Designing a minibinder for a Thermofilum PIN domain protein

The target is a PIN domain-containing protein from Thermofilum.

Target sequence: MFPVLMSKKTESCLEAILDTSAIIFAAERGVGLLELAFSVPESVCKVIIPSPVVSELRNLAKGRGSRSRAARAALEVIEAGRSKHGSLLEVIDVSGLSTPVDDVILLLAKSGQRVVITADRKMKKKACALGVRVYSVAKAYLSAR

Starting binder sequence: MDEYEFVEVPDRAFLFVRDKNGRYPYALLAERDENGRFVIRGQAETEEEIRALKREAAREAAQ

The two are predicted to dock like this:
Amino acid sequence: MFPVLMSKKTESCLEAILDTSAIIFAAERGVGLLELAFSVPESVCKVIIPSPVVSELRNLAKGRGSRSRAARAALEVIEAGRSKHGSLLEVIDVSGLSTPVDDVILLLAKSGQRVVITADRKMKKKACALGVRVYSVAKAYLSAR
Amino acid sequence: MDEYEFVEVPDRAFLFVRDKNGRYPYALLAERDENGRFVIRGQAETEEEIRALKREAAREAAQ
């Protein structure tokens, strides 16, 4: 028995980070967050949502119109996922930072065994430039079919 | 256009952001928690804090 085998049982398990755009996309399509995350060609075992993403959605939800309705639907999708799959979906508390949400996500993804799922082309470009594993939410959705 | 500088050592990770004017408006620090997962630990917002953090990252990476 190698000591490495005893200490490395987590070697293939990735956490999927969903940004605001990905969660809104899921809500608009009626797709669960875990269902979406498991569609990427990686071994995903957990979904994580940084607390600033939830804050962005809450701020958007305060308005009127279709954007605010989509944000409210996205918050409901998060809560449904936490209720159904509590151990597999986590909101990570990183409150108190003035740093842009994209950069928080990029550091979390780059530093850990994680992948980013986003509908935002600018976020995908940033992640690729930094060497972060990233998937377009639209492409992931089509692959799951 | 912003640029990213990333430094990772065994238990810490640093992200420095450089704006198109060559300034560093902020930096982020992540560390492994009790379970070995990287989590955000803090930020540097002043030029002095960022320079100190860059020096620290460089020292740790050289080890």

Every structure and outcome here is computed, and none has been confirmed by experiment.

Round 1. How should the binder variant Val9→Leu/Tyr26→Ala/Leu29→Ser/Gln43→Glu rank against the reference (the best design so far, here the start) in predicted binding?

Result: Far below it. The binder's Tyr26 rests against target Thr99, Pro100 and Asp103 and hydrogen-bonds to Asp103, all of which alanine gives up. Glu43 still holds the target's loop, while positions 9 and 29 hardly engage the target. Losing the ring is the likeliest cause, though it is not isolated.

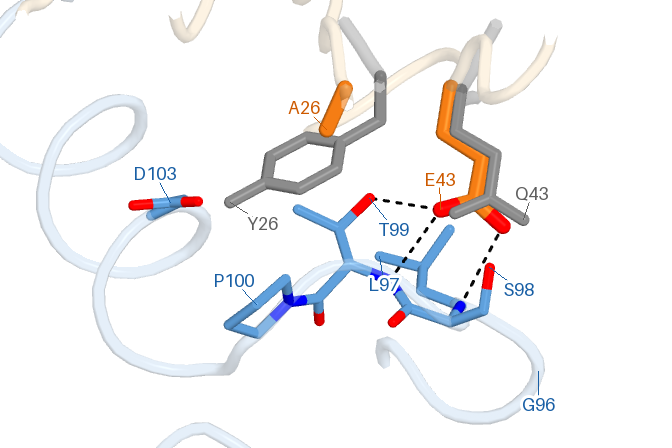
Gln43→Glu and Tyr26→Ala near target Leu97 to Pro100 and Asp103, with old side chains gray, new ones orange and target residues blue. The close-ups each come from a single predicted structure, whose polar contacts are dashed; the discussion ignores those that don't recur across predictions.

Round 2. True or false: Pro25→Leu changes predicted binding very little.

Result: False; it improves, and this variant becomes the reference. Neither residue makes lasting contact with the target. Elsewhere, binder Tyr4 gains a hydrogen bond to target Lys126 and binder Phe6 shifts onto target Leu106 and Leu130, while some other packing is lost. Proline suits strands poorly, so leucine may help the third strand settle.

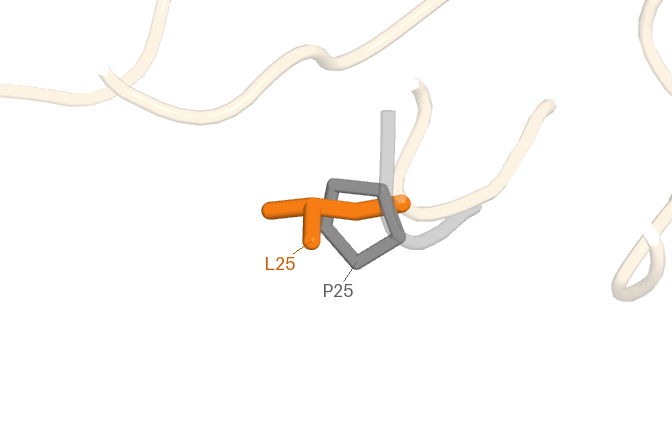
Pro25→Leu, with no target residue close enough to draw.

Round 3. Gln43→Glu: keep or toss, going by predicted binding?

Result: Either; predicted binding is about the same, and the reference stays. In the binder's fourth strand, both side chains lie against target Leu97 and hydrogen-bond to the backbone of Ser98 and Thr99. Accepting hydrogen bonds seems to matter more here than charge.

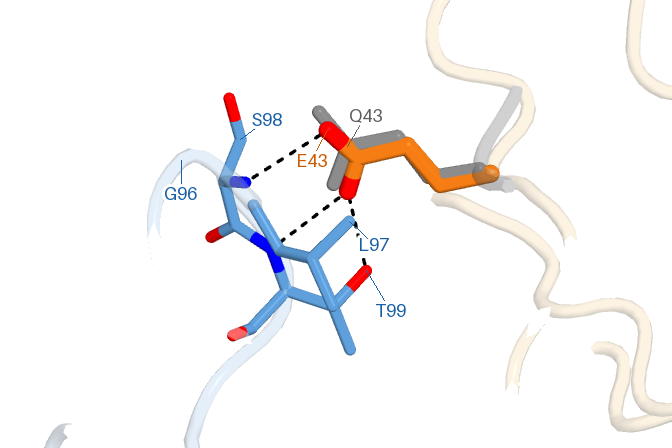
Gln43→Glu beside target Gly96 to Thr99.

Round 4. Would Arg37→Thr raise or lower predicted binding?

Result: Lower it, most likely. The binder's Arg37 forms salt bridges with target Glu15 and Glu90, which short, neutral threonine cannot make. Those pairings apparently outweigh any repulsion from the target's nearby Lys46 and Arg114.

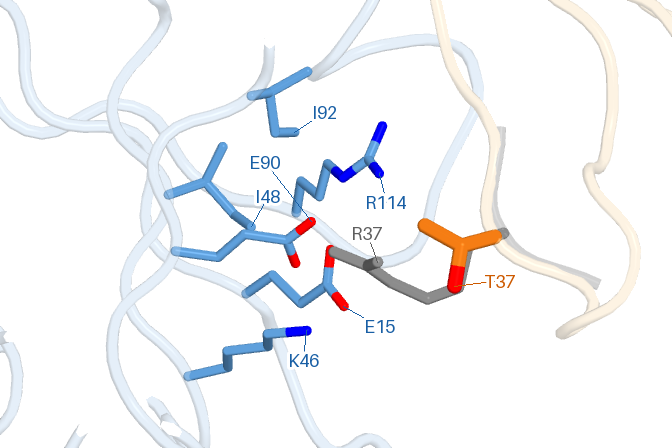
Arg37→Thr among target Glu15, Lys46, Glu90 and Arg114.

Round 5. If we introduce Leu15→Arg, should we expect the binder to improve?

Result: No, expect a steep decline. From the second strand, binder Leu15 presses on target Asp103 and Leu107. With arginine, the complex cannot be placed reliably. Despite the neighboring aspartate, a long charged side chain probably fits badly in this largely nonpolar spot.

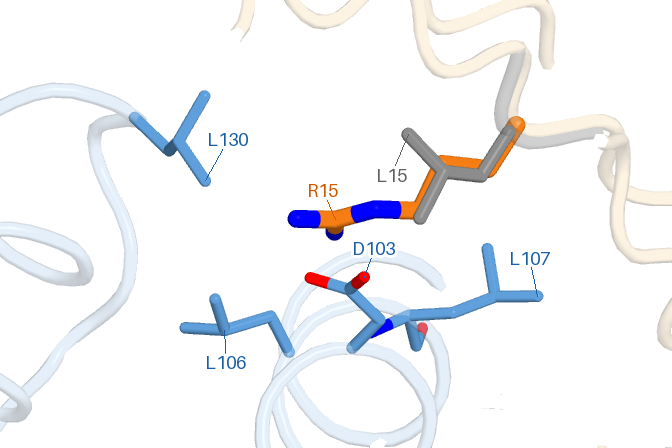
Leu15→Arg near target Asp103, Leu106, Leu107 and Leu130.

Round 6. Where should Leu15→Ala rank in predicted binding?

Result: Below the reference. Alanine still touches target Leu107 but no longer reaches Asp103, and binder Phe6 leaves target Leu106. The milder loss suggests that underfilling this spot costs less than forcing arginine into it.

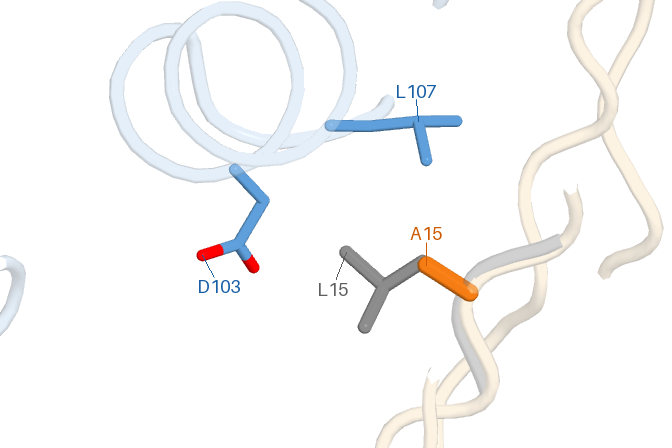
Leu15→Ala facing target Asp103 and Leu107.

Round 7. True or false: Glu8→Trp/Leu28→Tyr/Ala30→Trp/Phe38→His makes little difference to predicted binding.

Result: False; it deteriorates sharply, and no dependable binding arrangement emerges. In the reference, binder Leu28 and Ala30 both sit against target Leu107, with Glu8 by target Lys110 and Phe38 on target Ser111. Large rings at 28 and 30 may crowd the target's helix, but no single edit can be blamed.

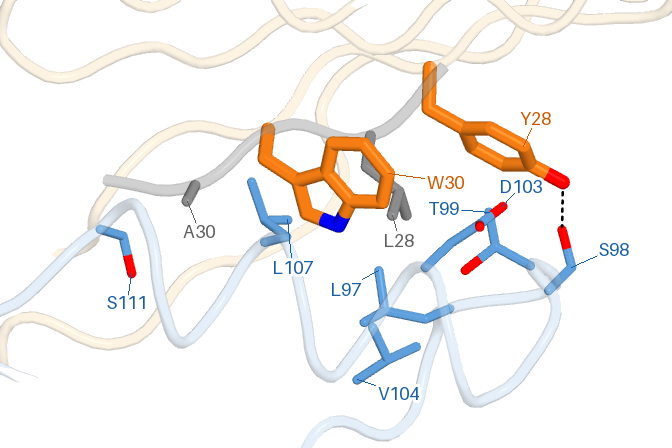
Leu28→Tyr and Ala30→Trp near target Thr99, Asp103, Val104, Leu107 and Ser111.

Round 8. Ile40→Ser: keep or toss?

Result: Toss; predicted binding is much worse. The binder's Ile40 nestles among target Val94, Val104, Leu107 and Leu108, whereas serine reaches only Val94. A small polar group presumably leaves this hydrophobic patch poorly covered.

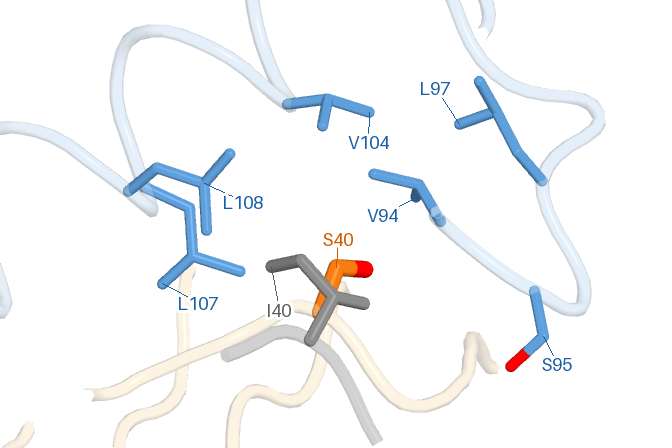
Ile40→Ser among target Val94, Val104, Leu107 and Leu108.

Round 9. Is Phe6→Ile/Leu15→Arg/Ala30→Tyr/Arg37→Gln likely to raise or lower predicted binding?

Result: Lower it greatly, with no trustworthy complex predicted. Leu15→Arg did as much alone, so the other edits cannot be judged. They remove the ring lying on target Leu106 and Leu107, add bulk beside Leu107, and take away the charge paired with target Glu15 and Glu90.

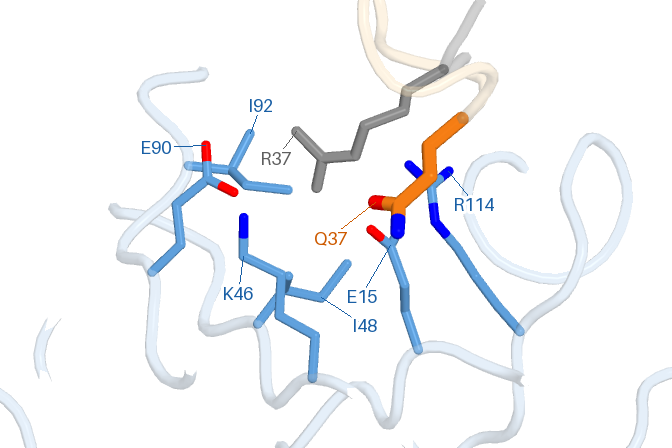
Arg37→Gln, laid onto the reference's pose, near target Glu15, Lys46, Glu90 and Arg114.

Round 10. Should we expect Val39→Ile to improve the binder?

Result: No, expect no meaningful change, so the reference stays. Both residues only graze target Leu108, and the extra carbon seems to find little to cover.

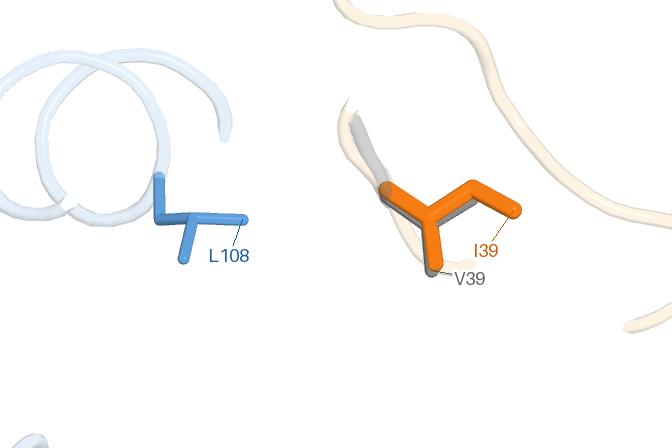
Val39→Ile near target Leu108.

Round 11. How should Phe6→Leu rank in predicted binding?

Result: Below the reference. From the first strand, the binder's Phe6 spreads over target Leu106, Leu107, Lys110 and Leu130. Leucine retains only Lys110, suggesting that this surface calls for the breadth of a ring as well as nonpolar character.

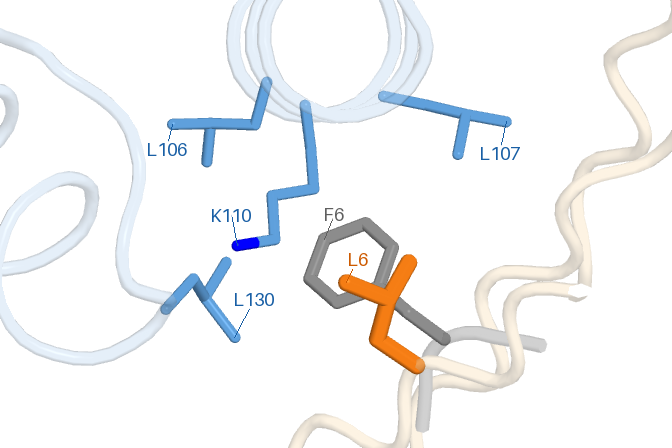
Phe6→Leu near target Leu106, Leu107, Lys110 and Leu130.

Round 12. True or false: Tyr26→Asp leaves predicted binding nearly unchanged.

Result: False; it falls steeply. Aspartate hydrogen-bonds to target Thr99 but loses the ring's packing, and it sets a negative charge beside target Asp103, where tyrosine offered a hydrogen bond. Binder Tyr4 also loses packing on Asp103. Repulsion and lost coverage probably both contribute.

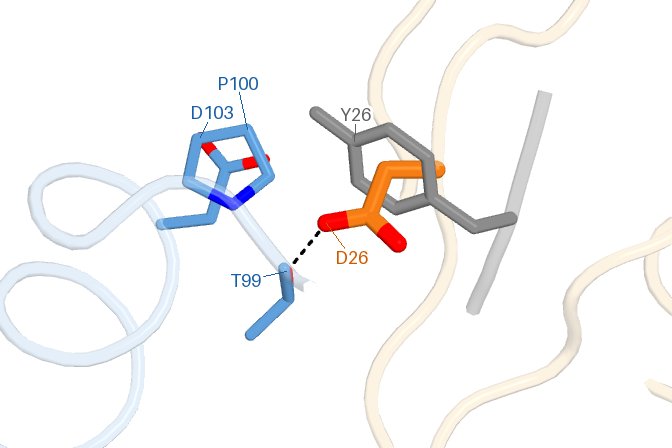
Tyr26→Asp beside target Thr99, Pro100 and Asp103.

Round 13. Asp2→Asn/Phe6→Tyr/Tyr26→His/Gln43→Glu: keep or toss?

Result: Keep; predicted binding improves, and this becomes the reference. The binder's His26 preserves a ring against target Thr99 and Pro100 and the hydrogen bond to Asp103. Tyr6 lies along target Leu107, Lys110 and Ser111, and Glu43 hydrogen-bonds to target Ser98 and Thr99. Asn2 makes no stable contact, but its neighbor Met1 now rests on target Lys125 and Lys126. Gln43→Glu was neutral alone, and the gain cannot be assigned to any one edit.

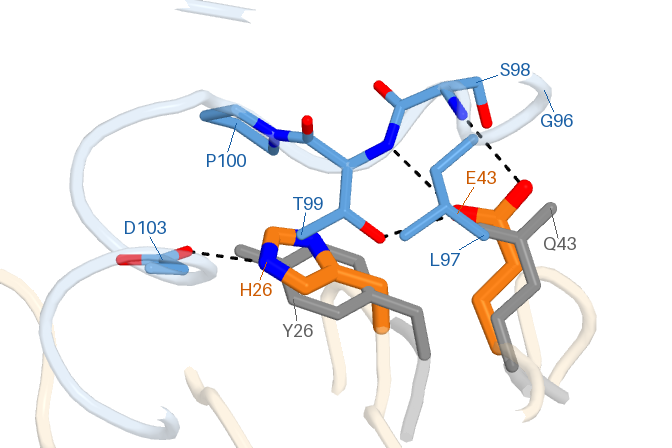
Gln43→Glu and Tyr26→His along target Gly96 to Pro100 and Asp103.

Round 14. Would Glu45→Gln raise or lower predicted binding?

Result: Neither, in all likelihood, and the reference stays. This binder loop residue trades a hydrogen bond with target Ser98 for one with Thr99, while still touching Ser98. Its negative charge appears dispensable.

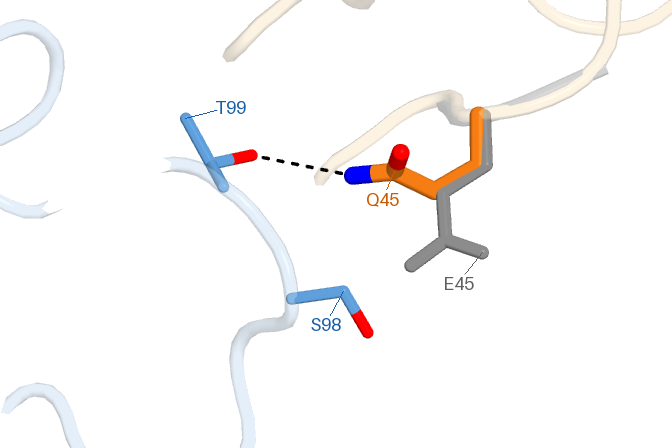
Glu45→Gln beside target Ser98 and Thr99.

Round 15. If we introduce Leu15→Met/His26→Leu/Phe38→Trp/Ile40→Ala, should we expect an improvement?

Result: No, expect a large decline. The binder's Met15 still packs on the target's helix, and Trp38 adds contacts around target Ser111. However, Leu26 loses target Pro100 and the hydrogen bond to Asp103, and Ala40 only skims the hydrophobic patch. These losses echo earlier rounds and are the probable causes, though their shares are unknown.

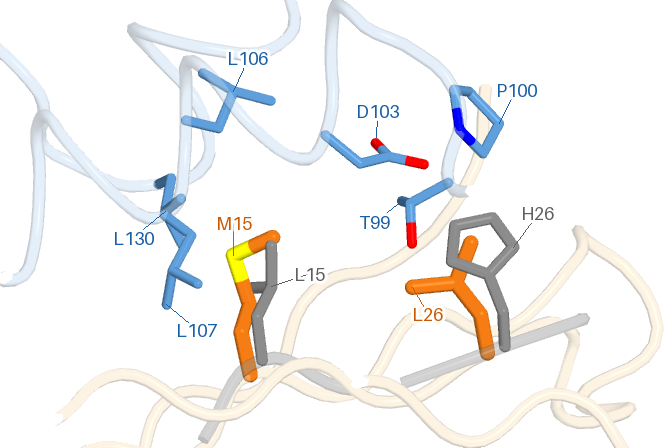
Leu15→Met and His26→Leu near target Thr99, Pro100, Asp103, Leu106, Leu107 and Leu130.

Round 16. Where should Tyr4→Met/Arg37→Leu/Ile40→Thr/Glu45→Tyr rank in predicted binding?

Result: Far below the reference, with no convincing placement on the target. The binder's Tyr4 hydrogen-bonds to target Asp103 and covers Leu106, Lys126 and Leu130, and methionine lacks its hydroxyl and ring. The variant also removes the salt-bridging Arg37, puts a polar group at 40 and replaces the Glu45 that bonds to target Ser98, so several losses may add up.

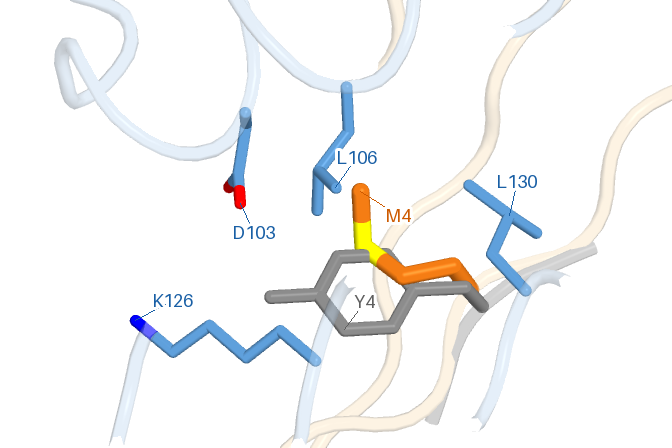
Tyr4→Met, laid onto the reference's pose, near target Asp103, Leu106, Lys126 and Leu130.

Round 17. True or false: Leu15→His/Leu28→Lys/Arg37→Gly/Glu43→Asn barely affects predicted binding.

Result: False; it worsens greatly, and the binder's position becomes uncertain. Polar side chains replace the leucines facing target Leu107, glycine cannot form salt bridges, and asparagine has less reach toward the target's loop. Any of these could contribute.

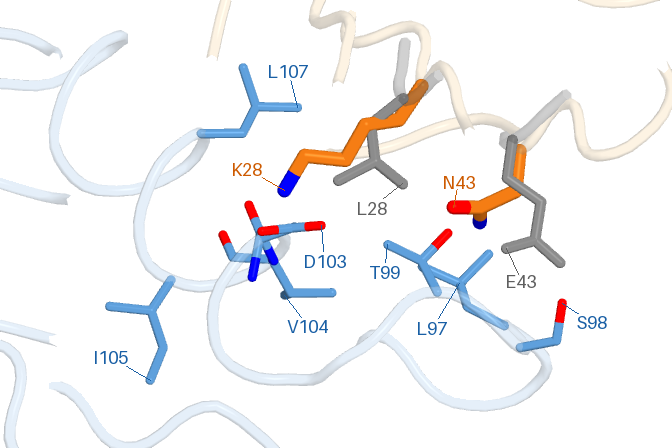
Leu28→Lys and Glu43→Asn, laid onto the reference's pose, near target Leu97 to Thr99, Asp103, Val104 and Leu107.

Round 18. Leu28→Arg: keep or toss?

Result: Toss; predicted binding is far worse, and no reliable complex forms in the model. From the third strand, binder Leu28 fits against target Thr99, Asp103, Val104 and Leu107. Together with the tyrosine and lysine variants, this suggests a snug site that resists larger or charged side chains.

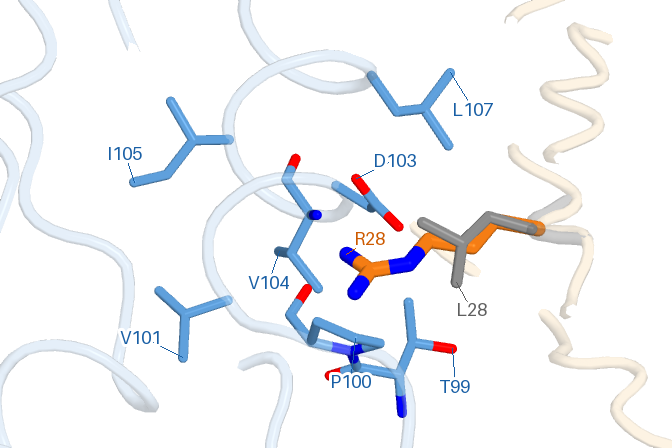
Leu28→Arg near target Thr99, Asp103, Val104 and Leu107.

Round 19. Is Tyr6→Leu/Glu43→Gln/Glu45→Lys/Ala52→Glu likely to raise or lower predicted binding?

Result: Lower it, most likely. The binder's Leu6 again touches only target Lys110, and Gln43 keeps a hydrogen bond only to the backbone of target Ser98. Lys45 still bonds to Ser98, and position 52, in the binder's helix, stays clear of the target. Round 11 makes the lost ring the leading suspect.

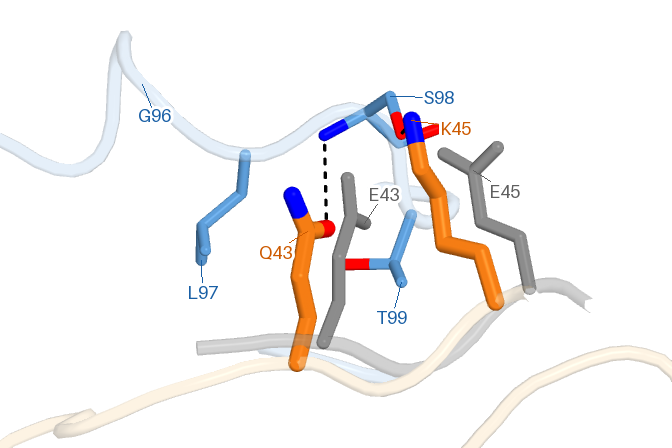
Glu43→Gln and Glu45→Lys beside target Gly96 to Thr99.

The best design is the one from round 13, carrying Asp2→Asn/Phe6→Tyr/Pro25→Leu/Tyr26→His/Gln43→Glu. It is predicted to bind far better than the start, with a confidently modelled interface.

Final binder sequence: MNEYEYVEVPDRAFLFVRDKNGRYLHALLAERDENGRFVIRGEAETEEEIRALKREAAREAAQ

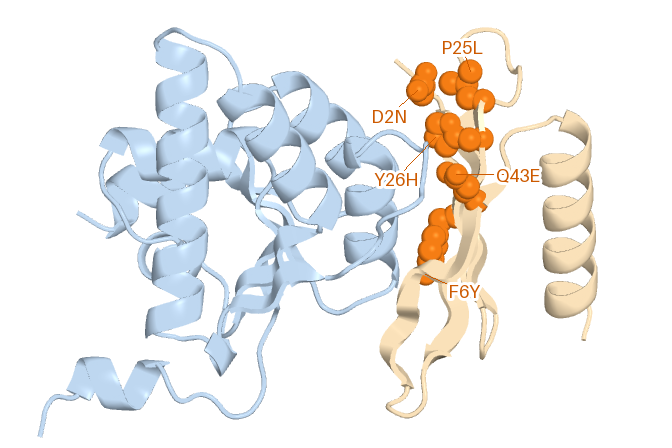
The final complex, with the target pale blue, the binder pale orange and side chains that differ from the start as orange spheres.

The predictions favor a binder whose strands cover the target's helix from Asp103 to Ser111 with well-fitted nonpolar side chains: leucines at binder positions 15 and 28, isoleucine at 40 and an aromatic ring at 6. At 26 they favor tyrosine or histidine, rings that can hydrogen-bond to target Asp103. Binder Tyr4 bonds to the same aspartate and Phe38 rests on target Ser111, though neither is tested alone.

Around this core, the predictions favor Arg37 for target Glu15 and Glu90, glutamine or glutamate at binder positions 43 and 45 for target Ser98 and Thr99, and leucine over proline at 25. They disfavor shrinking the core side chains, placing arginine at 15 or 28, removing the charge at 37, and setting an acid at 26 against the target's Asp103.